The target is a bacterial heme-degrading domain-containing protein, of which the sequence considered here may be a single domain. The binder is a nanobody (VHH), and the site it faces is mostly helical.

Target sequence: MDAQVDMLLAQESKLQFSSFSFEDGVSVGLDLLDRARLDKLPVVVDVFAYGQQLFHAALPRSQADNGEWVARKRRTVLRFSHSSLYMGTYCKSIGMELDQKYYLPPCTYASQGGGFPILLRDGGVIGVVTVSGLAEEDDHALVVAALEAHLTKQQ

Starting nanobody sequence: QVQLVEYGGGSVQAGGYLRLSCVASGSTFSIYYMGWYRQAPGKERELVASIFSNGITYYADSVKGRFTISRDNAKNTVYLQMNSLKPEDTAVYYCAAILLYGLYKSYWGQGTQVTVSS

Folding the sequences together gives this model.
Amino acid sequence: MDAQVDMLLAQESKLQFSSFSFEDGVSVGLDLLDRARLDKLPVVVDVFAYGQQLFHAALPRSQADNGEWVARKRRTVLRFSHSSLYMGTYCKSIGMELDQKYYLPPCTYASQGGGFPILLRDGGVIGVVTVSGLAEEDDHALVVAALEAHLTKQQ
Amino acid sequence: QVQLVEYGGGSVQAGGYLRLSCVASGSTFSIYYMGWYRQAPGKERELVASIFSNGITYYADSVKGRFTISRDNAKNTVYLQMNSLKPEDTAVYYCAAILLYGLYKSYWGQGTQVTVSS
Repeated sequence: MDAQVDMLLAQESKLQFSSFSFEDGVSVGLDLLDRARLDKLPVVVDVFAYGQQLFHAALPRSQADNGEWVARKRRTVLRFSHSSLYMGTYCKSIGMELDQKYYLPPCTYASQGGGFPILLRDGGVIGVVTVSGLAEEDDHALVVAALEAHLTKQQ
Repeated sequence: QVQLVEYGGGSVQAGGYLRLSCVASGSTFSIYYMGWYRQAPGKERELVASIFSNGITYYADSVKGRFTISRDNAKNTVYLQMNSLKPEDTAVYYCAAILLYGLYKSYWGQGTQVTVSS
């Protein structure tokens, strides 16, 4: 049993919204930007929901490759309805690579943390919040922190 | 480094109750998630209950309504109140903790035996 896999699933269960508007998406993006700027983190921040990008910012010292990682992490989250860190951690726990287990084309999906589903309590996955530019667990933790803060404000 | 020690195991009759505690020591500031797991002889270790630093909890279906997890951050301790115990709850119970930053590193205690006799 892998406690990290269990924790990541429980995290998804607790981070669910009763509603999530375009303005919520922009607010989460701005909160992420503020957090990243405070610590001068070289990241790309992205909020995608309802079939479109609601927020995107690339901070100083981030690279164009970070944008490609955002896209790969987003695809993973939208395809599997789990955070990209969960998908990578789960696959590692069973000794497999994401592409191997699910027969994915190379270079298209990411098993690295930093993408997290926007979950509606009564409706499932409607989008993804993504960060790229740090170690995968730190990218993930940054996204989760912004979602936790926003959920607390909304309730 | 975090070290976890479980307390409160023992033998009890079916229908009885026990309260387990898990005391964390070391670099405990970053503890994000704590969980109770159990392993019966010949079976895989399974998650029983877990709690986040903000108090949100999770319970396995097999214990929901009978077990309660709680956390005292001042004492760096997590508790498992086990009521209406059944022989099927007999197992070694382990505490686990996950730190927030870095690699989400996990730590495990040594376990405490719980025996429920009919």

Residues are numbered sequentially along each chain, without an antibody numbering scheme. All structures and binding effects described here are computed, and none is measured.

The site comprises the target's N-terminal helix, from A3 to K14, its C-terminal helix, from E137 to E148, and nearby L85. In the starting model, the nanobody's CDR1 and CDR2 lie against the N-terminal helix, CDR3 reaches both helices, and framework residues Y37, L47 and W108 cover target A3 and D6. Each trial applies mutations to the parent sequence, meaning the best nanobody so far.

In the I98P/L103Q variant, the binder's predicted hold on the target is far weaker. In the parent, CDR3 residues I98 and L103 pack against target A3, Q4 and M7 and against E137, respectively. The variant has no reliable pose, so its contacts cannot be read. Proline may distort the base of the loop, and glutamine replaces a nonpolar surface with a polar one, but their effects cannot be separated. The parent is retained.

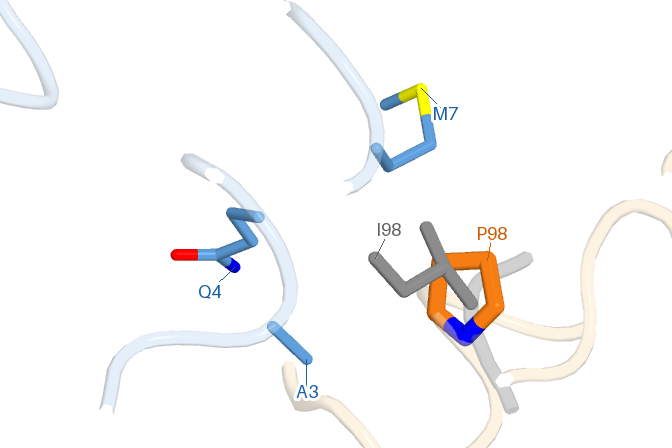
I98P near target A3, Q4 and M7, with the variant laid onto the earlier design's pose and the old side chain in gray, the new one in orange and target residues in blue. Here and below, any dashes link polar atoms that lie close in one sampled model; only those that persist from model to model count as bonds in the text.

With Y32Q/G102N in place, the binder is predicted to fall far short of the parent sequence. Y32 in CDR1 packs on target M7 and hydrogen-bonds to Q11 and E148, bridging the two helices, while G102 in CDR3 only grazes target E137 and D138. The variant cannot be placed with confidence. Loss of the bridging ring or of glycine's backbone freedom could be responsible, and both mutations are discarded.

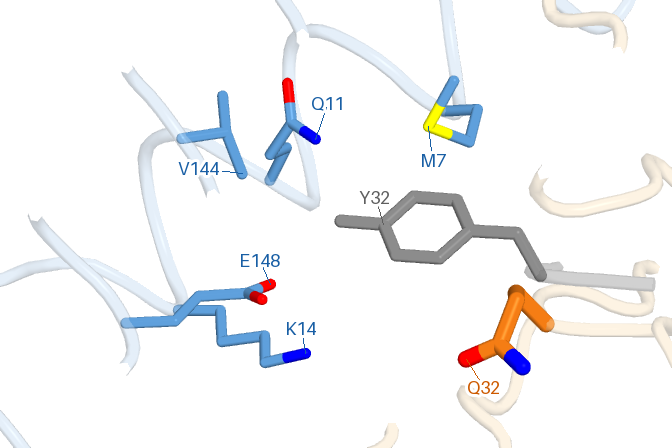
Y32Q with target M7, Q11, K14, V144 and E148.

Carrying F52V, the binder forms a modelled interaction much weaker than that of the parent. F52 in CDR2 lies across target M7, A10, Q11 and K14, spanning successive helical turns. Valine gives no dependable binding geometry, probably because it is hydrophobic but too short to cover this surface. F52 stays.

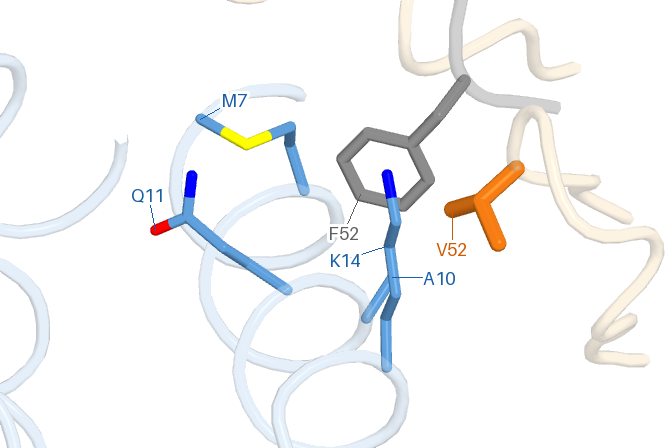
F52V with target M7, A10, Q11 and K14.

The Y32N variant is predicted to engage the target far less strongly than the parent does. Again no trustworthy pose emerges, this time with position 32 changed alone. Asparagine can form hydrogen bonds, but it likely lacks the reach and flat surface that let tyrosine join target Q11 and E148 while resting on M7. The mutation is dropped.

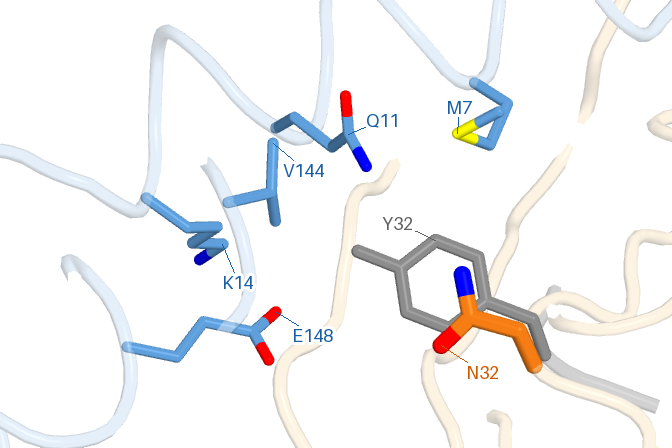
Y32N with target M7, Q11, K14, V144 and E148.

Y58F probably improves binding, according to the prediction. The mutation removes a hydroxyl from a CDR2 ring, but neither residue touches the target consistently at this stage, so the contacts do not explain the gain. The variant becomes the parent sequence.

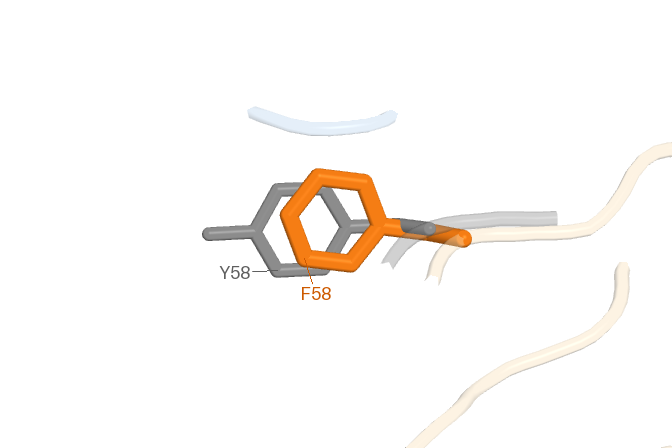
Y58F, with no target residue close enough to be drawn.

In the I98Y variant, the computed hold on the target is far weaker. The packing of I98 on target A3, Q4 and M7 gives way to an uncertain pose. A large aromatic ring plausibly does not fit the space between the base of CDR3 and the helix. The parent is unchanged.

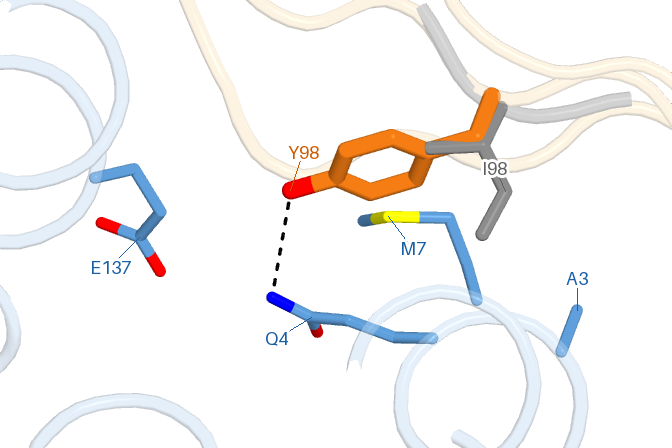
I98Y with target A3, Q4, M7 and E137.

With Y33W/N54D in place, the binder is predicted to outbind the parent by a wide margin. In CDR1, Y33 packs only on target M7, whereas the broader W33 also reaches A3. In CDR2, N54 has no stable contact, whereas D54 forms a salt bridge with target K14. Binder L103 also gains packing on target H140. Wider nonpolar coverage and charge pairing are both plausible contributors, though this trial cannot divide the credit. Both mutations are carried forward.

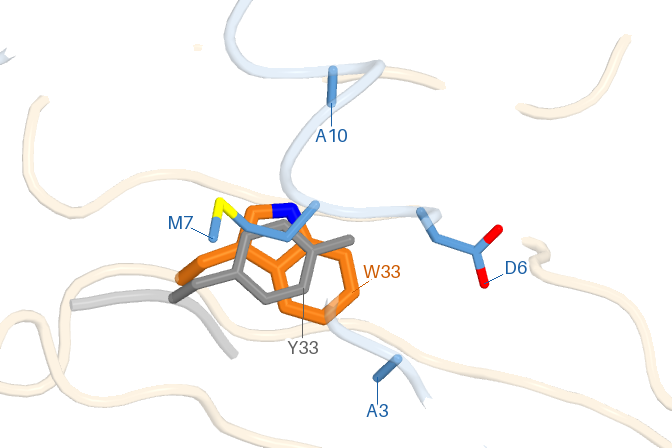
Y33W with target A3, D6, M7 and A10.

Carrying I56T/Y104F, the binder forms a predicted interaction stronger than that of the parent. T56 in CDR2 packs on target K14 as isoleucine does, with a smaller, more polar side chain. In the parent's CDR3, Y104 makes a backbone hydrogen bond to target Q4, packs on L85, E136 and E137, and hydrogen-bonds to E136. F104 lacks these hydrogen bonds and packs on Q4, M7, L85 and E137, while binder L103 loses H140. Without its hydroxyl the ring may sit better among the nonpolar groups here, although T56 could equally contribute. The pair joins the parent sequence.

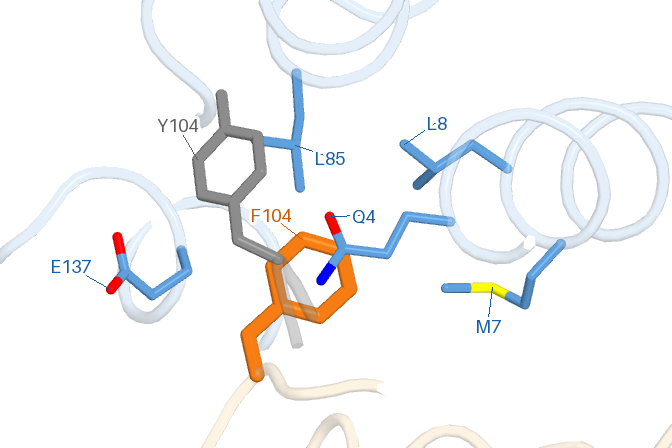
Y104F with target Q4, M7, L8, L85 and E137, with the old binder laid onto the new pose.

The D54Q variant is computed to engage the target much less strongly than the parent does. The salt bridge to target K14 disappears, and neutral glutamine merely brushes K14 and E148. Binder F104 gains a backbone hydrogen bond to target Q4 but loses its packing on M7. The result suggests that the negative charge at position 54 matters and that polarity alone is no substitute. D54 is kept.

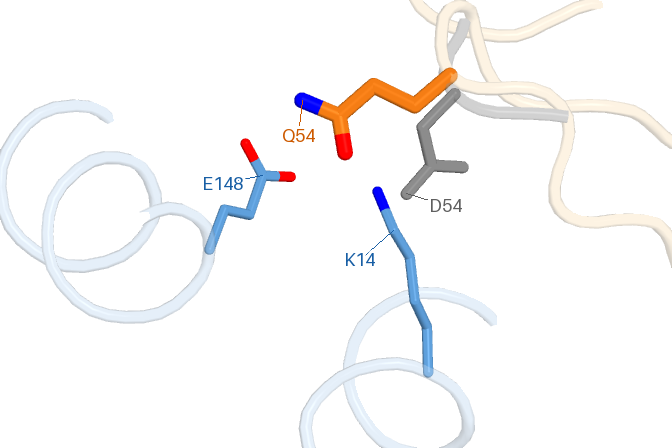
D54Q with target K14 and E148.

Y32R/Y101L probably impairs predicted binding. Y32 gives up its contacts with target M7, Q11 and E148, and Y101 in CDR3 gives up packing on A141 and A145 and its own hydrogen bond to E148. Neither replacement makes a lasting contact, even though arginine could in principle pair with E148. Either substitution may account for the decline, and neither is adopted.

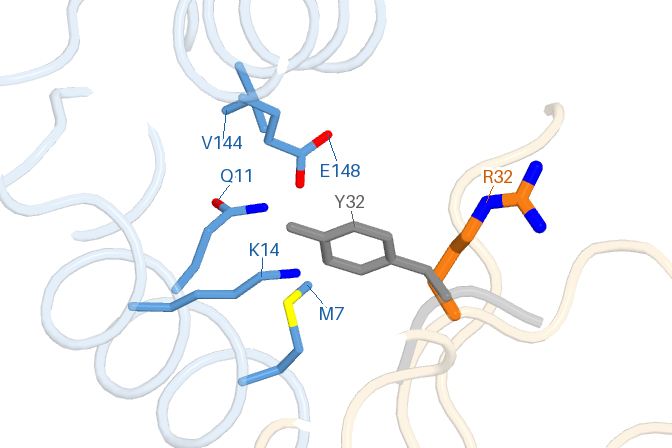
Y32R with target M7, Q11, K14, V144 and E148.

In the I98V variant, the binder's predicted hold on the target is stronger. Valine, one carbon smaller, still packs on target A3, Q4 and M7, and the differences appear elsewhere. Binder L100 gains packing on target H140, S106 gains packing on Q4, and the backbone of F104 hydrogen-bonds to Q4, while Y37 loses A3 and F104 loses M7. The smaller branched side chain may let CDR3 settle more favorably against both helices. V98 enters the parent sequence.

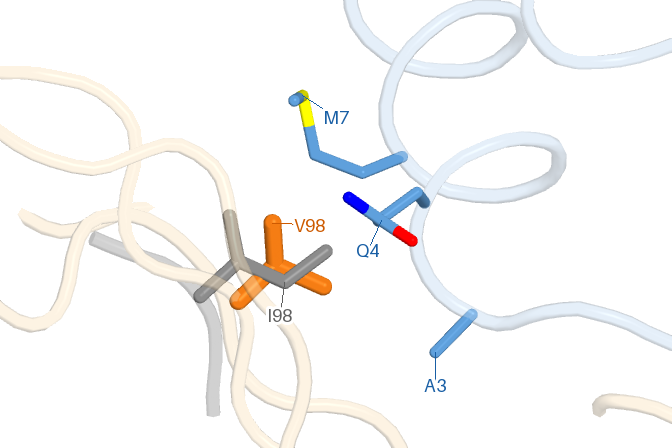
I98V with target A3, Q4 and M7.

With D54R in place, the binder is expected to underperform the parent severely. The salt bridge to target K14 is lost, and arginine makes only a glancing contact with T152. A positive side chain is likely repelled by the lysine, which agrees with D54Q in pointing to a preference for an acidic residue. The parent stands.

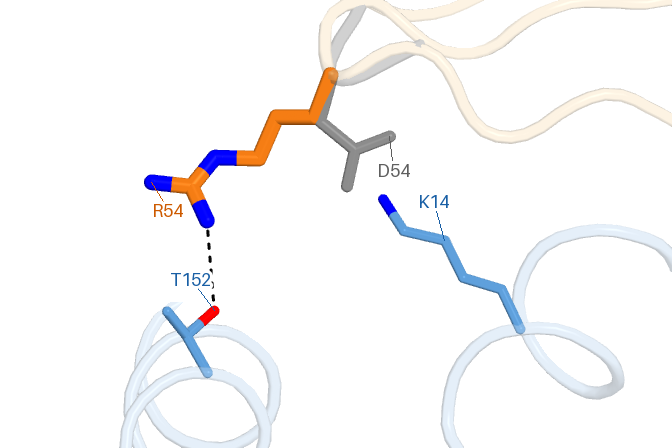
D54R with target K14 and T152.

Carrying Y32E/F104G, the binder forms a computed interaction far weaker than that of the parent. E32 exchanges the tyrosine's contacts for a salt bridge with target K14, but it also lies near the like-charged E148. G104 keeps the backbone hydrogen bond to target Q4 while losing the ring's packing on Q4, L8, L85 and E137. Binder L100 and S106 also lose their packing on H140 and Q4. The new salt bridge apparently cannot offset the combined repulsion and lost surface, and the pair is discarded.

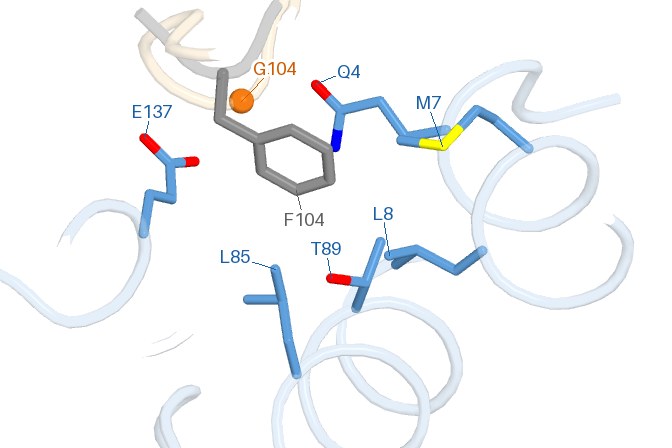
F104G with target Q4, M7, L8, L85, T89 and E137.

The S106Y variant is predicted to engage the target far less strongly than the parent does. S106 in CDR3 packs on target Q4, and tyrosine extends this contact to A3. However, binder L100 loses target H140 and F104 loses L8. The bulky ring may displace the loop, adding local contact at the expense of better packing elsewhere. S106 is retained.

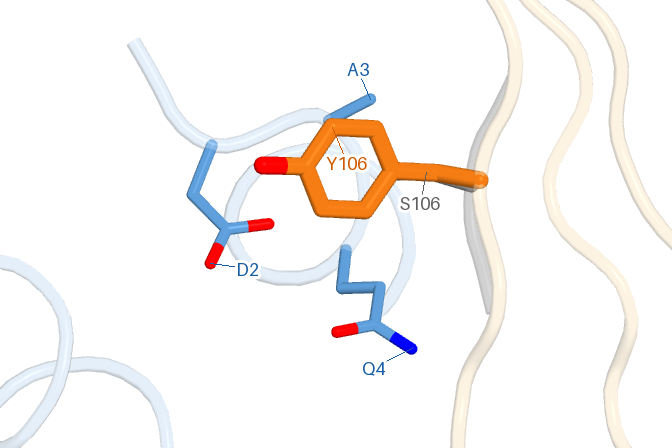
S106Y with target D2, A3 and Q4.

Y101V probably makes little difference to predicted binding. Y101 packs on target A141 and hydrogen-bonds to E148, whereas valine has no persistent contact, and framework L47 also loses target D6. These contacts therefore seem dispensable. The result hints that Y32R was the costlier half of Y32R/Y101L, although both the replacement and the parent differ. With no clear gain, Y101 stays.

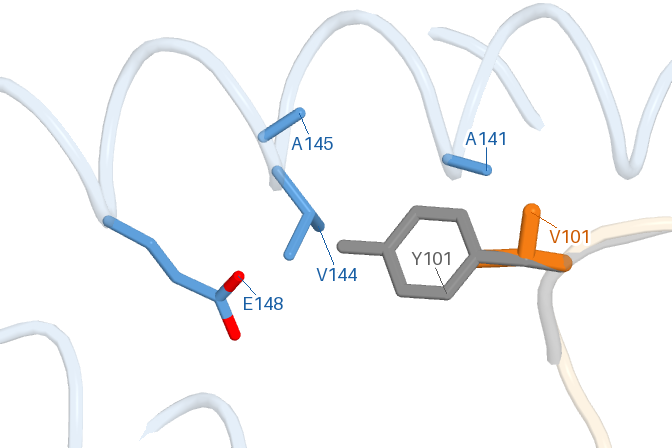
Y101V with target A141, V144, A145 and E148.

In the F52W/V98L variant, the modelled hold on the target is far weaker. W52 keeps target A10 and K14 but loses M7 and Q11, while L98 touches the same residues as valine. Binder W33 and L47 lose target D6, and F58, which in this parent packs on target S13, loses that contact. The added bulk may shift the binder off the helix, but neither mutation can be singled out. Both are dropped.

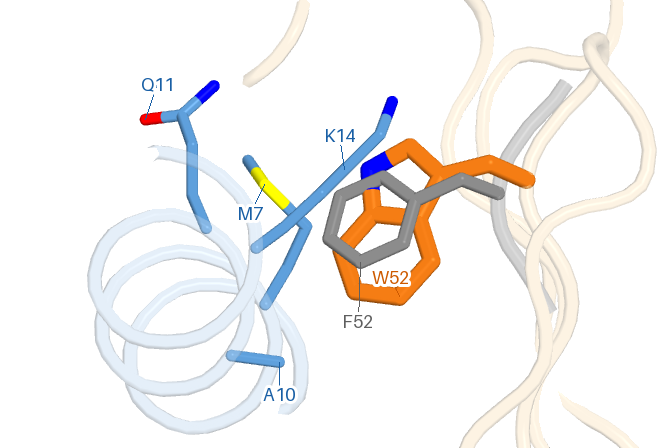
F52W with target M7, A10, Q11 and K14.

The best design overall carries Y33W/N54D/I56T/Y58F/I98V/Y104F. It has a confidently modelled interface and is predicted to bind far better than the starting nanobody.

Final nanobody sequence: QVQLVEYGGGSVQAGGYLRLSCVASGSTFSIYWMGWYRQAPGKERELVASIFSDGTTFYADSVKGRFTISRDNAKNTVYLQMNSLKPEDTAVYYCAAVLLYGLFKSYWGQGTQVTVSS

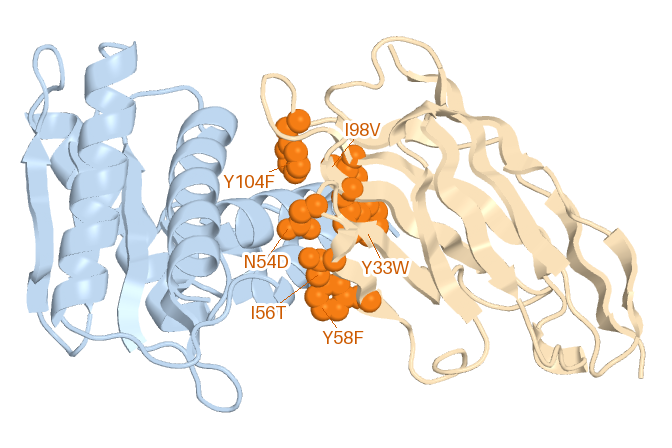
The whole final complex, with the target in pale blue, the binder in pale orange and side chains that differ from the start as orange spheres.

The predictions favor a binder that covers the target's N-terminal helix with well-fitted aromatic side chains: Y32 on M7 with hydrogen bonds to Q11 and E148, F52 across M7 to K14, and W33 on D6 and M7. They favor an acidic residue at binder position 54 to pair with target K14, which T56 and F58 also contact in the final model. In CDR3, they favor a compact branched residue at 98, a small one at 106 and a nonpolar ring at 104 against target Q4, L8, L85 and E137, whereas position 101 appears more tolerant. The changes to avoid, on these predictions, are replacing the ring at 32 or 52 with a small side chain, neutralizing or reversing the charge at 54, and adding a bulky ring at 98 or 106.